Scientist: What is the target, and where does the binder sit?

Colleague: It is the F subunit of a vacuolar H+-transporting two-sector ATPase from Gammaproteobacteria. The site is a largely hydrophobic patch of strands, bordered by helices and loops. The structures are predictions, and every verdict on binding comes from calculation rather than experiment.

Scientist: The target sequence is: MSIPHYIGDADTAAALRLAGVQVYVPGEDEDAEALFQQRLAETDFLLLGTAFARRLPPQTLKAALQAGQPLVAVIPDVLGREDFIGESVRLRRELGWGSTT

The starting design, a helical minibinder of 84 residues, is: MSEREKKKLELFEKLIKKYGLKRAERYRKMFEFILKESDREKQKAWLAILGEFMINELIEGGKSEKEIEKFRKEFDKIAEKILQ

Structure prediction before any mutation:
């Protein structure tokens, strides 16, 4: 099993790095789609921060979330909340992806 | 795999079946990896990560917010047993 990769903000990346996740904090000038495709090819589990996910073409992100190989998930950009799982659902609602509203 | 780990895996498998999760093999592989982890803080973080992948499938499958919240509570009970 490969280790998870994360692309997103520096604060979330720092927390996930302590858990053994391979992390990437891209600059604003980096090609988001190229980085995404590169990480998809290198892990079975890819986590995306919400700000980074917004930089991807919506069709590209939707296809990856639906494909499920590798597994892709969008997670909150800020960790430290006691209810980590529930915060992901709430943040997806704010972004309009996979909303149940 | 120890007998305690088998019981935890059985609880996890029942949860997968209850919610009709189709990506079960991948979740199982990650769960078994988590059971072998000795660092409690890493184990906790990986359980949270696993939960996010499963919730993502529930969202993509059109489950209601109420059903997702129910899943979250049940998953958290299993996570508590692992982290004991």
């Amino acid at each position: 099993m490969s280790i998870p990769h994360y692309i997103g903000d520096a604060d979330t990346a720092a927390a996930l790095r302590l858990a053994g996740v391979q992390v990437y904090v891209p600059g604003e000038d980096e090609d988001a789609e190229a980085l995404f495709q590169q990480r998809l090819a290198e892990t079975d589990f890819l986590l995306l921060g919400t700000a980074f996910a917004r930089r991807l073409p919506p069709q590209t992100l939707k296809a990856a979330l639906q494909a499920g190989q590798p597994l892709v998930a969008v997670i909150p950009d800020v960790l430290g909340r006691e209810d980590f799982i529930g915060e992901s659902v709430r943040l997806r609602r704010e972004l309009g992806w996979g909303s149940t509203t | 795999m120890s007998e305690r780990e088998k019981k935890k895996l059985e609880l996890f498998e029942k949860l997968i079946k209850k919610y009709g999760l189709k990506r079960a093999e991948r979740y199982r592989k990650m769960f078994e990896f988590i059971l072998k982890e000795s660092d409690r803080e890493k184990q906790k973080a990986w359980l949270a990560i696993l939960g996010e992948f499963m919730i993502n499938e529930l969202i993509e499958g059109g489950k209601s917010e109420k059903e997702i919240e129910k899943f979250r509570k049940e998953f958290d009970k299993i996570a508590e047993k692992i982290l004991q």

All changes are to the binder. What happens in the first step, with serine in place of both Lys29 and Ala48?

Colleague: Predicted affinity is about the same, so the start remains the running best. Position 29, in helix 2, only grazes target Met1 either way. In helix 3, serine loses Ala48's contact with target Phe84. The binder settles differently, and its Asn56 and Glu60 gain polar contacts with target Arg92, which may offset the loss.

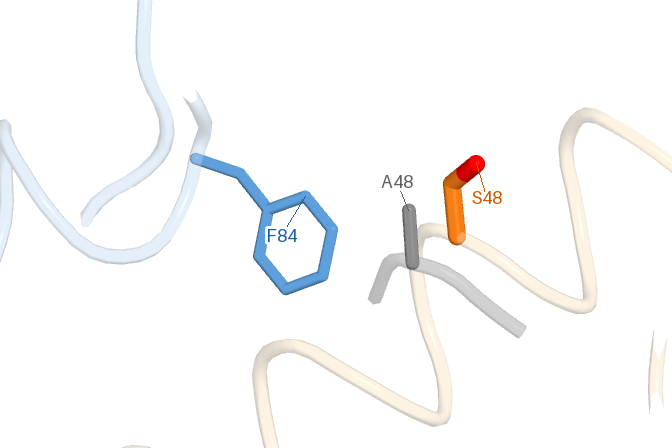
Serine in place of Ala48 near target Phe84, with the old side chain gray, the new one orange and the target blue. Each close-up shows one of several predicted models, with close polar atoms joined by dashes; only those that persist from model to model count as bonds in the text.

Scientist: And tyrosine in place of Phe33, with alanine in place of Glu52?

Colleague: The calculation favors this pair, and it becomes the running best. Tyr33, in helix 2, keeps the contact with target Met1. In helix 3, Glu52 lay against target Ile75, whereas alanine meets target Phe84. The binder moves, bringing its Ile55 onto that same ring, while its Asn56 hydrogen bonds to target Arg92 and its Glu60 forms a salt bridge there. Removing a charge from hydrophobic surroundings may help, but neither change is tested alone.

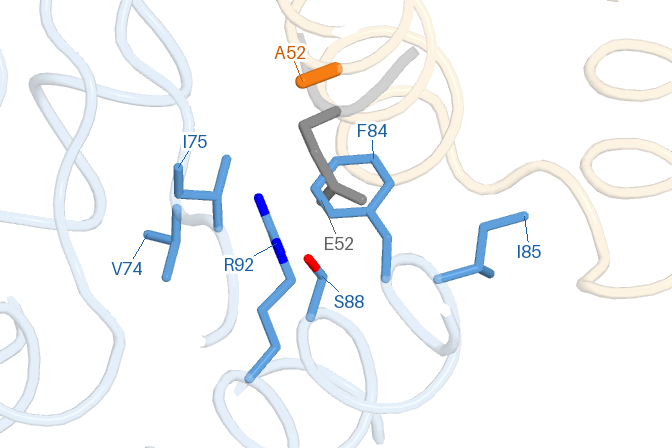
Alanine in place of Glu52, with target Ile75, Phe84 and Arg92.

Scientist: What about arginine in place of Lys42?

Colleague: The model sees little difference, and lysine stays. Both side chains reach from helix 3 to target Ala19. Arginine adds a hydrogen bond to that residue's backbone, with no evident benefit.

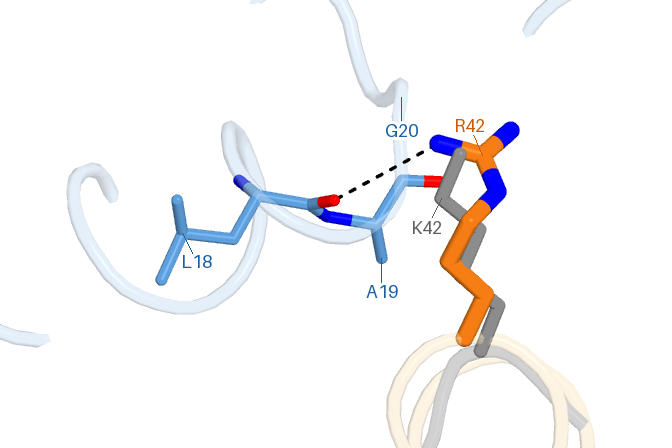
Arginine in place of Lys42, beside target Leu18, Ala19 and Gly20.

Scientist: Next comes leucine in place of Phe53, with aspartate in place of Glu60.

Colleague: Predicted affinity is lower, so neither is kept. From helix 3, Phe53 spans target Phe45, Leu46, Leu47, Leu71, Val72 and Ala73. Leucine reaches only target Phe45 and Leu71. Further along the helix, Asp60 keeps the salt bridge but trades target Leu65 for Trp97. Poorer coverage of the strands is a plausible cause, though the two effects cannot be separated.

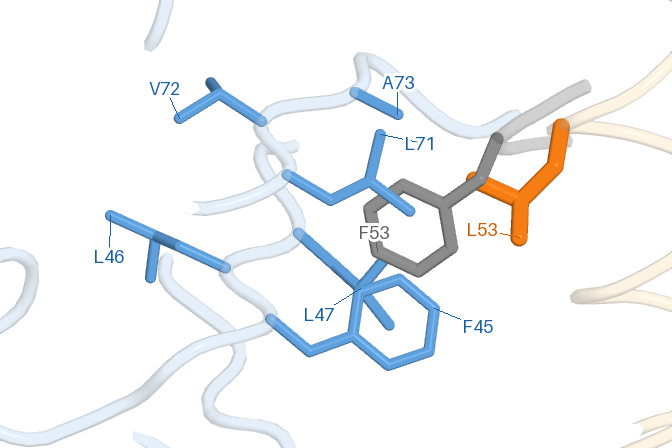
Leucine in place of Phe53, with target Phe45, Leu47, Leu71 and Ala73.

Scientist: How about histidine in place of Arg26 and lysine in place of Asn56?

Colleague: That design is far less likely to bind, by the model, and is dropped. Arg26, in helix 2, hydrogen bonds to the backbone of target Gly68 and rests on target Gln69 and Leu71. Asn56 touches target Ala73 and bonds to target Arg92. Lysine might repel that arginine, but the variant cannot be placed reliably, so its contacts are unknown.

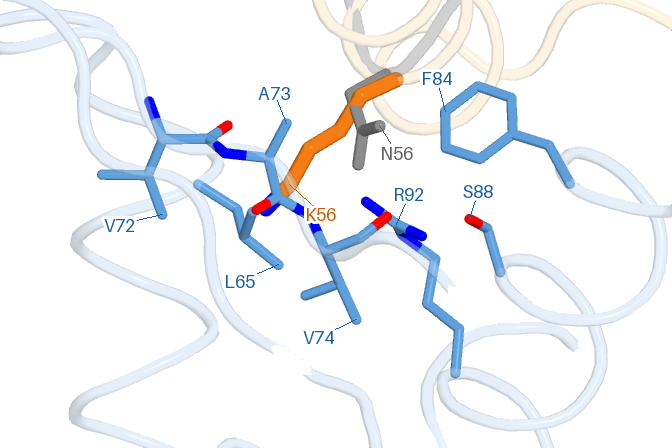
Lysine in place of Asn56, overlaid on the earlier design's pose, with target Ala73, Val74 and Arg92.

Scientist: What does glutamine in place of Glu60 do?

Colleague: It is disfavored by the calculation, so glutamate stays. Glutamine still lies against target Leu65 and adds a hydrogen bond to its backbone, but a neutral amide cannot make the salt bridge to target Arg92. Binder Asn56 also loses its bond to that arginine, and binder Phe53 loses target Leu46. The charge seems to help hold this arrangement together.

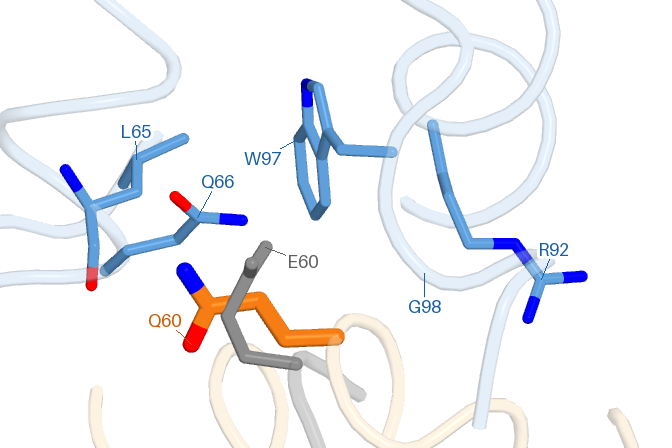
Glutamine in place of Glu60, with target Leu65 and Arg92.

Scientist: And phenylalanine in place of Arg26?

Colleague: Predicted affinity is far lower, and the running best stands. No dependable bound structure emerges. A phenyl ring cannot donate arginine's hydrogen bond to the backbone of target Gly68, which suggests that hydrophobic bulk alone is insufficient here.

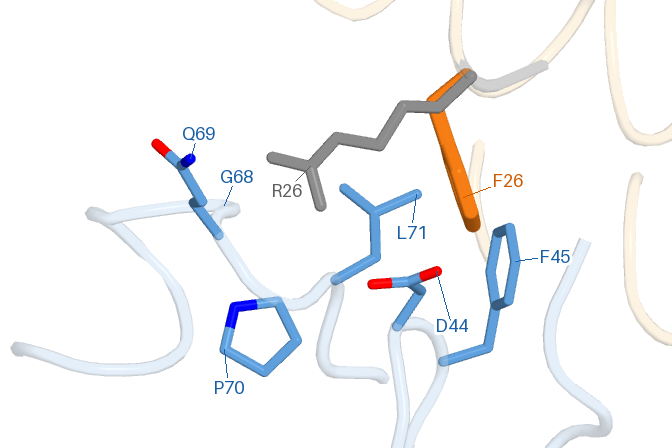
Phenylalanine in place of Arg26, overlaid on the earlier design's pose, with target Gly68, Gln69 and Leu71.

Scientist: What about asparagine in place of Ala52, with tyrosine in place of Asn56?

Colleague: The calculation strongly disfavors them, and both are discarded. Ala52 sits against target Phe84, and Asn56 beside target Ala73 and Arg92. Larger side chains might crowd this face of helix 3, but the variant's placement is too uncertain to show that or to blame either change.

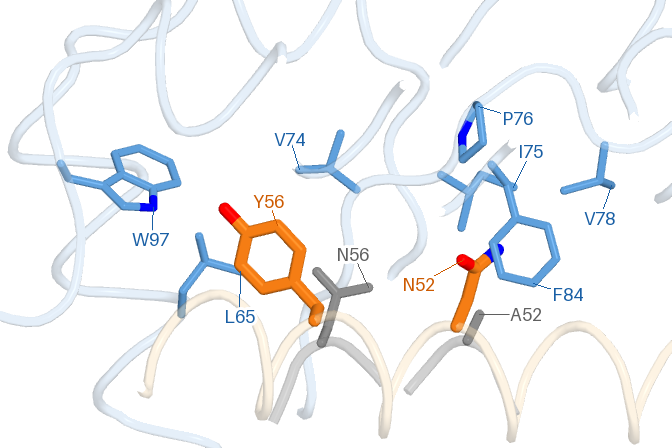
Tyrosine in place of Asn56 and asparagine in place of Ala52, with target Leu65, Val74, Ile75 and Phe84.

Scientist: The next step puts histidine in place of Arg23.

Colleague: By the model, this is more likely to bind, and it becomes the running best. From its binder loop, arginine hydrogen bonded to the backbones of target Leu65 and Gln66. Histidine gives up those bonds while still resting on target Gly68 and Leu71. A compact ring may fit at less cost than a long, flexible chain, although the contacts alone don't explain the gain.

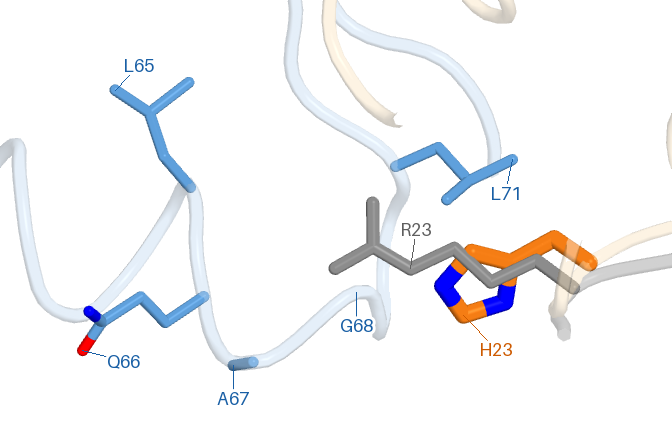
Histidine in place of Arg23, with target Leu65, Gln66, Gly68 and Leu71.

Scientist: How does methionine in place of Lys42 fare?

Colleague: Predicted affinity is much lower, so lysine remains. In the running best, lysine only brushes target Leu18 and Ala19, while methionine sits against the latter. Those contacts don't account for the drop. Since arginine was tolerated, positive charge may matter here.

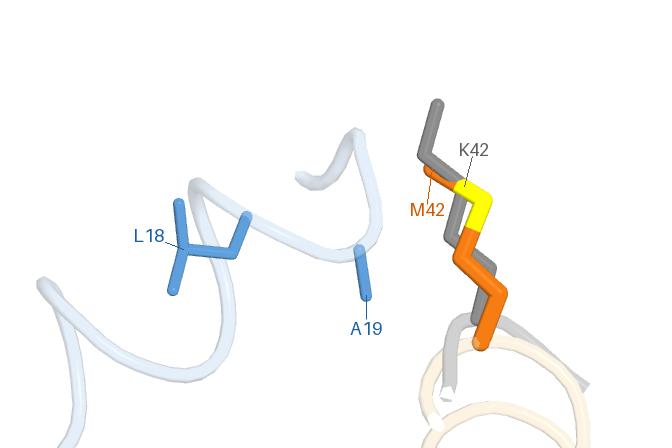
Methionine in place of Lys42, beside target Leu18 and Ala19.

Scientist: And methionine in place of Tyr27, with tyrosine in place of Lys29?

Colleague: This pair in helix 2 is less likely to bind, by the model, and is not kept. Tyr27 rests on target Leu71, which methionine hardly reaches. The new Tyr29 makes fuller contact with target Met1, perhaps too little to compensate.

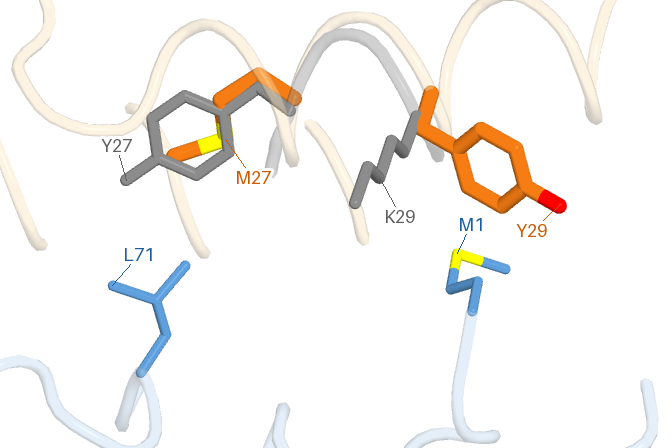
Methionine in place of Tyr27 and tyrosine in place of Lys29, with target Met1 and Leu71.

Scientist: What about methionine in place of Ile68?

Colleague: Predicted affinity is essentially unchanged, and isoleucine stays. Either hydrophobic side chain reaches target Ile85 from helix 4. Binder Asn56 swaps a backbone hydrogen bond from target Val74 to Val72, apparently an even trade.

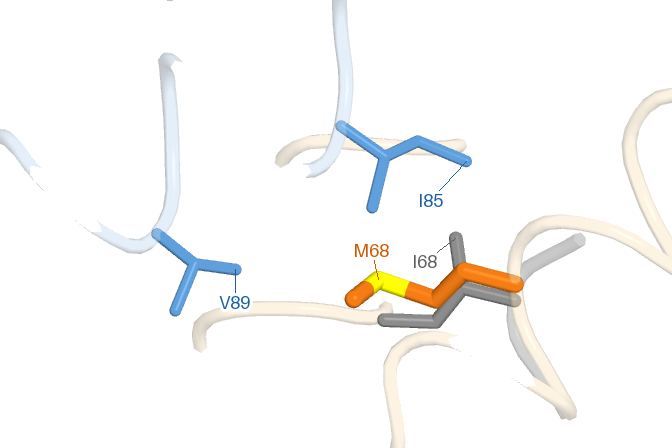
Methionine in place of Ile68, with target Ile85 and Val89.

Scientist: And glutamine in place of Asn56?

Colleague: It is favored by the calculation and joins the running best. Glutamine keeps the contact with target Ala73 and the hydrogen bond to the backbone of target Val74. It loses the bond to target Arg92 but reaches target Leu65. The extra methylene probably adds packing while the amide still satisfies the strand's backbone.

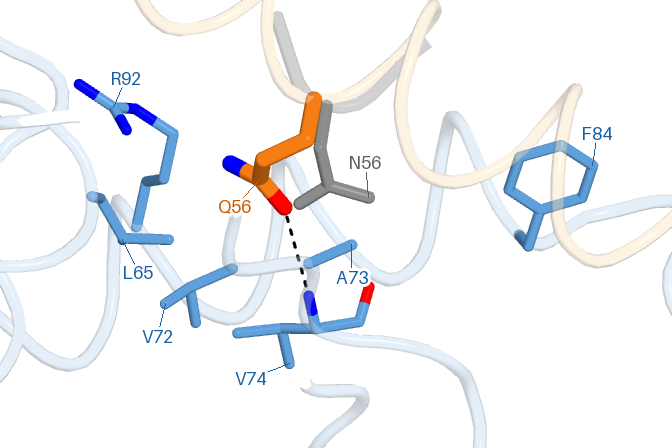
Glutamine in place of Asn56, with target Leu65, Ala73, Val74 and Arg92.

Scientist: What happens with lysine in place of Tyr27?

Colleague: The model makes binding far less likely, so tyrosine is retained. Lysine scarcely meets target Leu71. Neighboring binder Arg26 also loses target Phe45, Leu71 and its bond to target Gly68, although binder Glu65 gains target Ile85. Together with the methionine variant, this suggests that the ring is needed to cover the leucine, and it may steady Arg26 too.

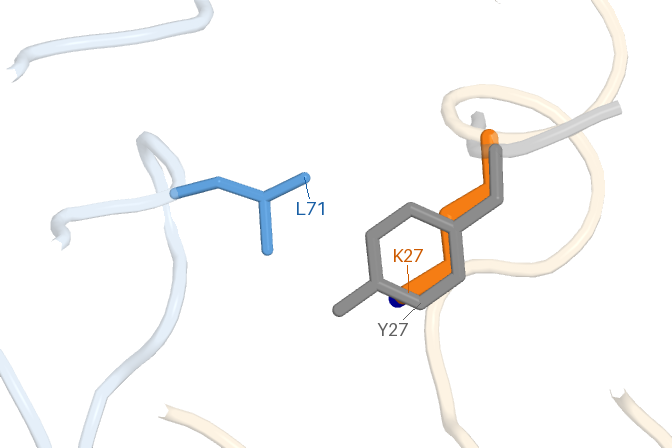
Lysine in place of Tyr27, beside target Leu71.

Scientist: How about threonine in place of His23?

Colleague: That is heavily disfavored by the calculation, and histidine stays. Threonine keeps target Leu71 but misses target Gly68, which both histidine and arginine cover. It may be too short to span this part of the site.

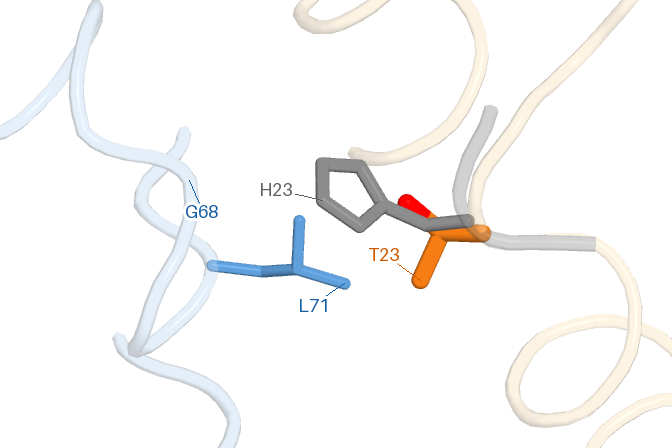
Threonine in place of His23, with target Gly68 and Leu71.

Scientist: Next is alanine in place of Glu60, with tyrosine in place of Arg72.

Colleague: Predicted affinity falls sharply, and neither is carried forward. Alanine loses target Leu65 and the salt bridge to target Arg92, merely skimming target Gly98. Binder Gln56 also loses its bond to target Val74. Position 72, in helix 4, touches target Ile85 either way. The lost contacts point toward position 60, but this step doesn't isolate it.

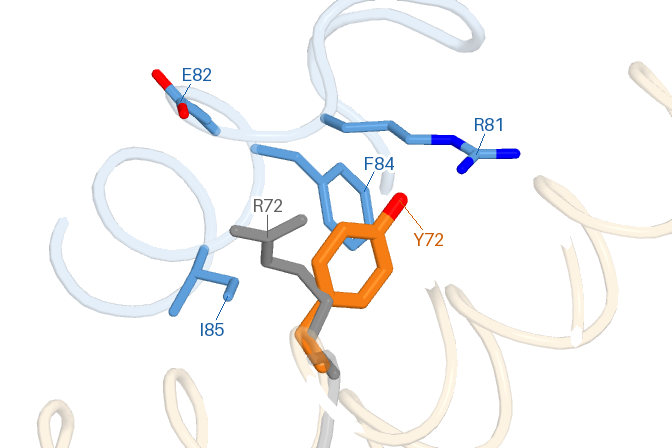
Tyrosine in place of Arg72, with target Phe84 and Ile85.

Scientist: What does methionine in place of Ile49 do?

Colleague: Predicted affinity is higher, making this the running best. From helix 3, isoleucine touched target Leu16 and Leu47. Methionine keeps both and adds target Pro4 and Val21. Its longer, unbranched chain probably fills this hydrophobic pocket more completely.

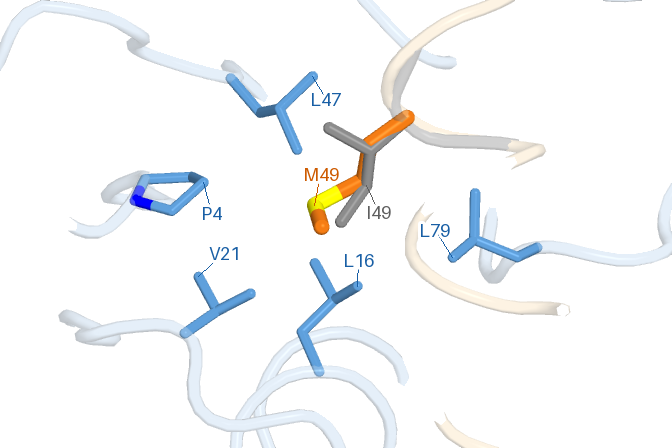
Methionine in place of Ile49, with target Pro4, Leu16, Val21 and Leu47.

Scientist: And isoleucine in place of Ala45, with glutamate in place of Ile55?

Colleague: The calculation favors this pair in helix 3, and both are kept. Ile45 settles against target Ala19, which alanine hardly reached. Glu55 gives up isoleucine's contact with target Ile85 and only skirts target Ser88 and Arg92. The binder repositions: its Glu60 loses the salt bridge, its Glu65 leaves target Val89, and its Ile68 leaves target Ile85. The added packing may outweigh these losses, but neither change can be credited alone.

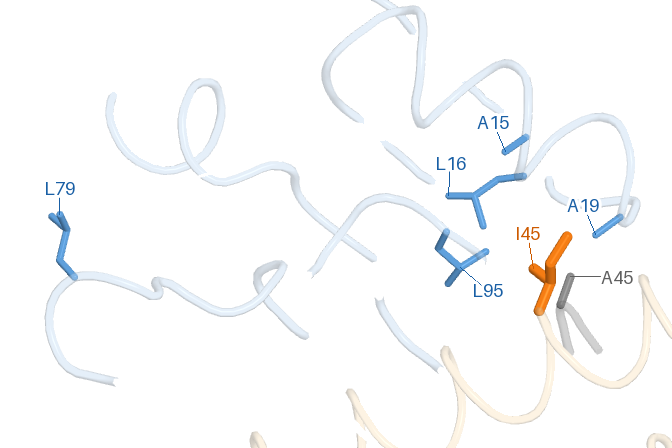
Isoleucine in place of Ala45, with target Ala15, Leu16 and Ala19.

Scientist: Which design is best overall?

Colleague: That one, which by the model is far more likely to bind than the start. It carries His23, Tyr33, Ile45, Met49, Ala52, Glu55 and Gln56.

Its sequence is: MSEREKKKLELFEKLIKKYGLKHAERYRKMFEYILKESDREKQKIWLAMLGAFMEQELIEGGKSEKEIEKFRKEFDKIAEKILQ

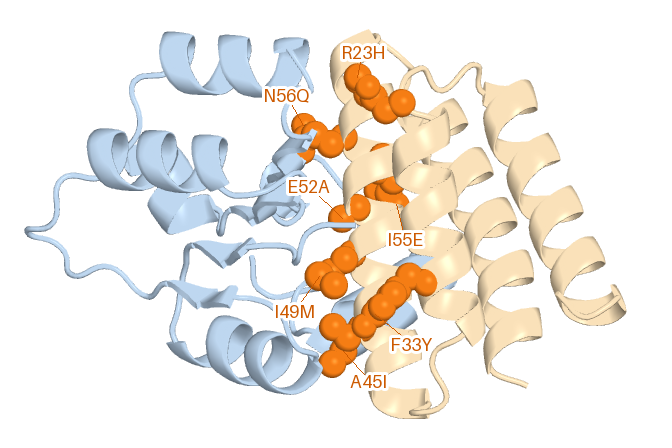
The final complex, with the target pale blue, the binder pale orange and side chains that differ from the start as orange spheres.

Scientist: So what does this target want from a binder?

Colleague: The predictions favor a hydrophobic face on helix 3, with a broad aromatic ring at 53 across the target's strands and a long, flexible side chain at 49. Binder Trp46 and Ile45 extend that face toward target Ala19, though neither is tested alone. Along the same helix, the model prefers a positive charge at 42, glutamine at 56 to reach the backbone of target Val74, and glutamate at 60, even though its salt bridge is absent from the final complex.

Around target Gly68 and Leu71, the predictions favor histidine at binder position 23, a hydrogen-bonding arginine at 26 and tyrosine's ring at 27. They argue against hydrophobic replacements at 26 or 42, a short side chain at 23, lysine at 27 and removing the charge at 60. Paired changes also caution, less firmly, against shrinking position 53 or putting lysine or tyrosine at 56.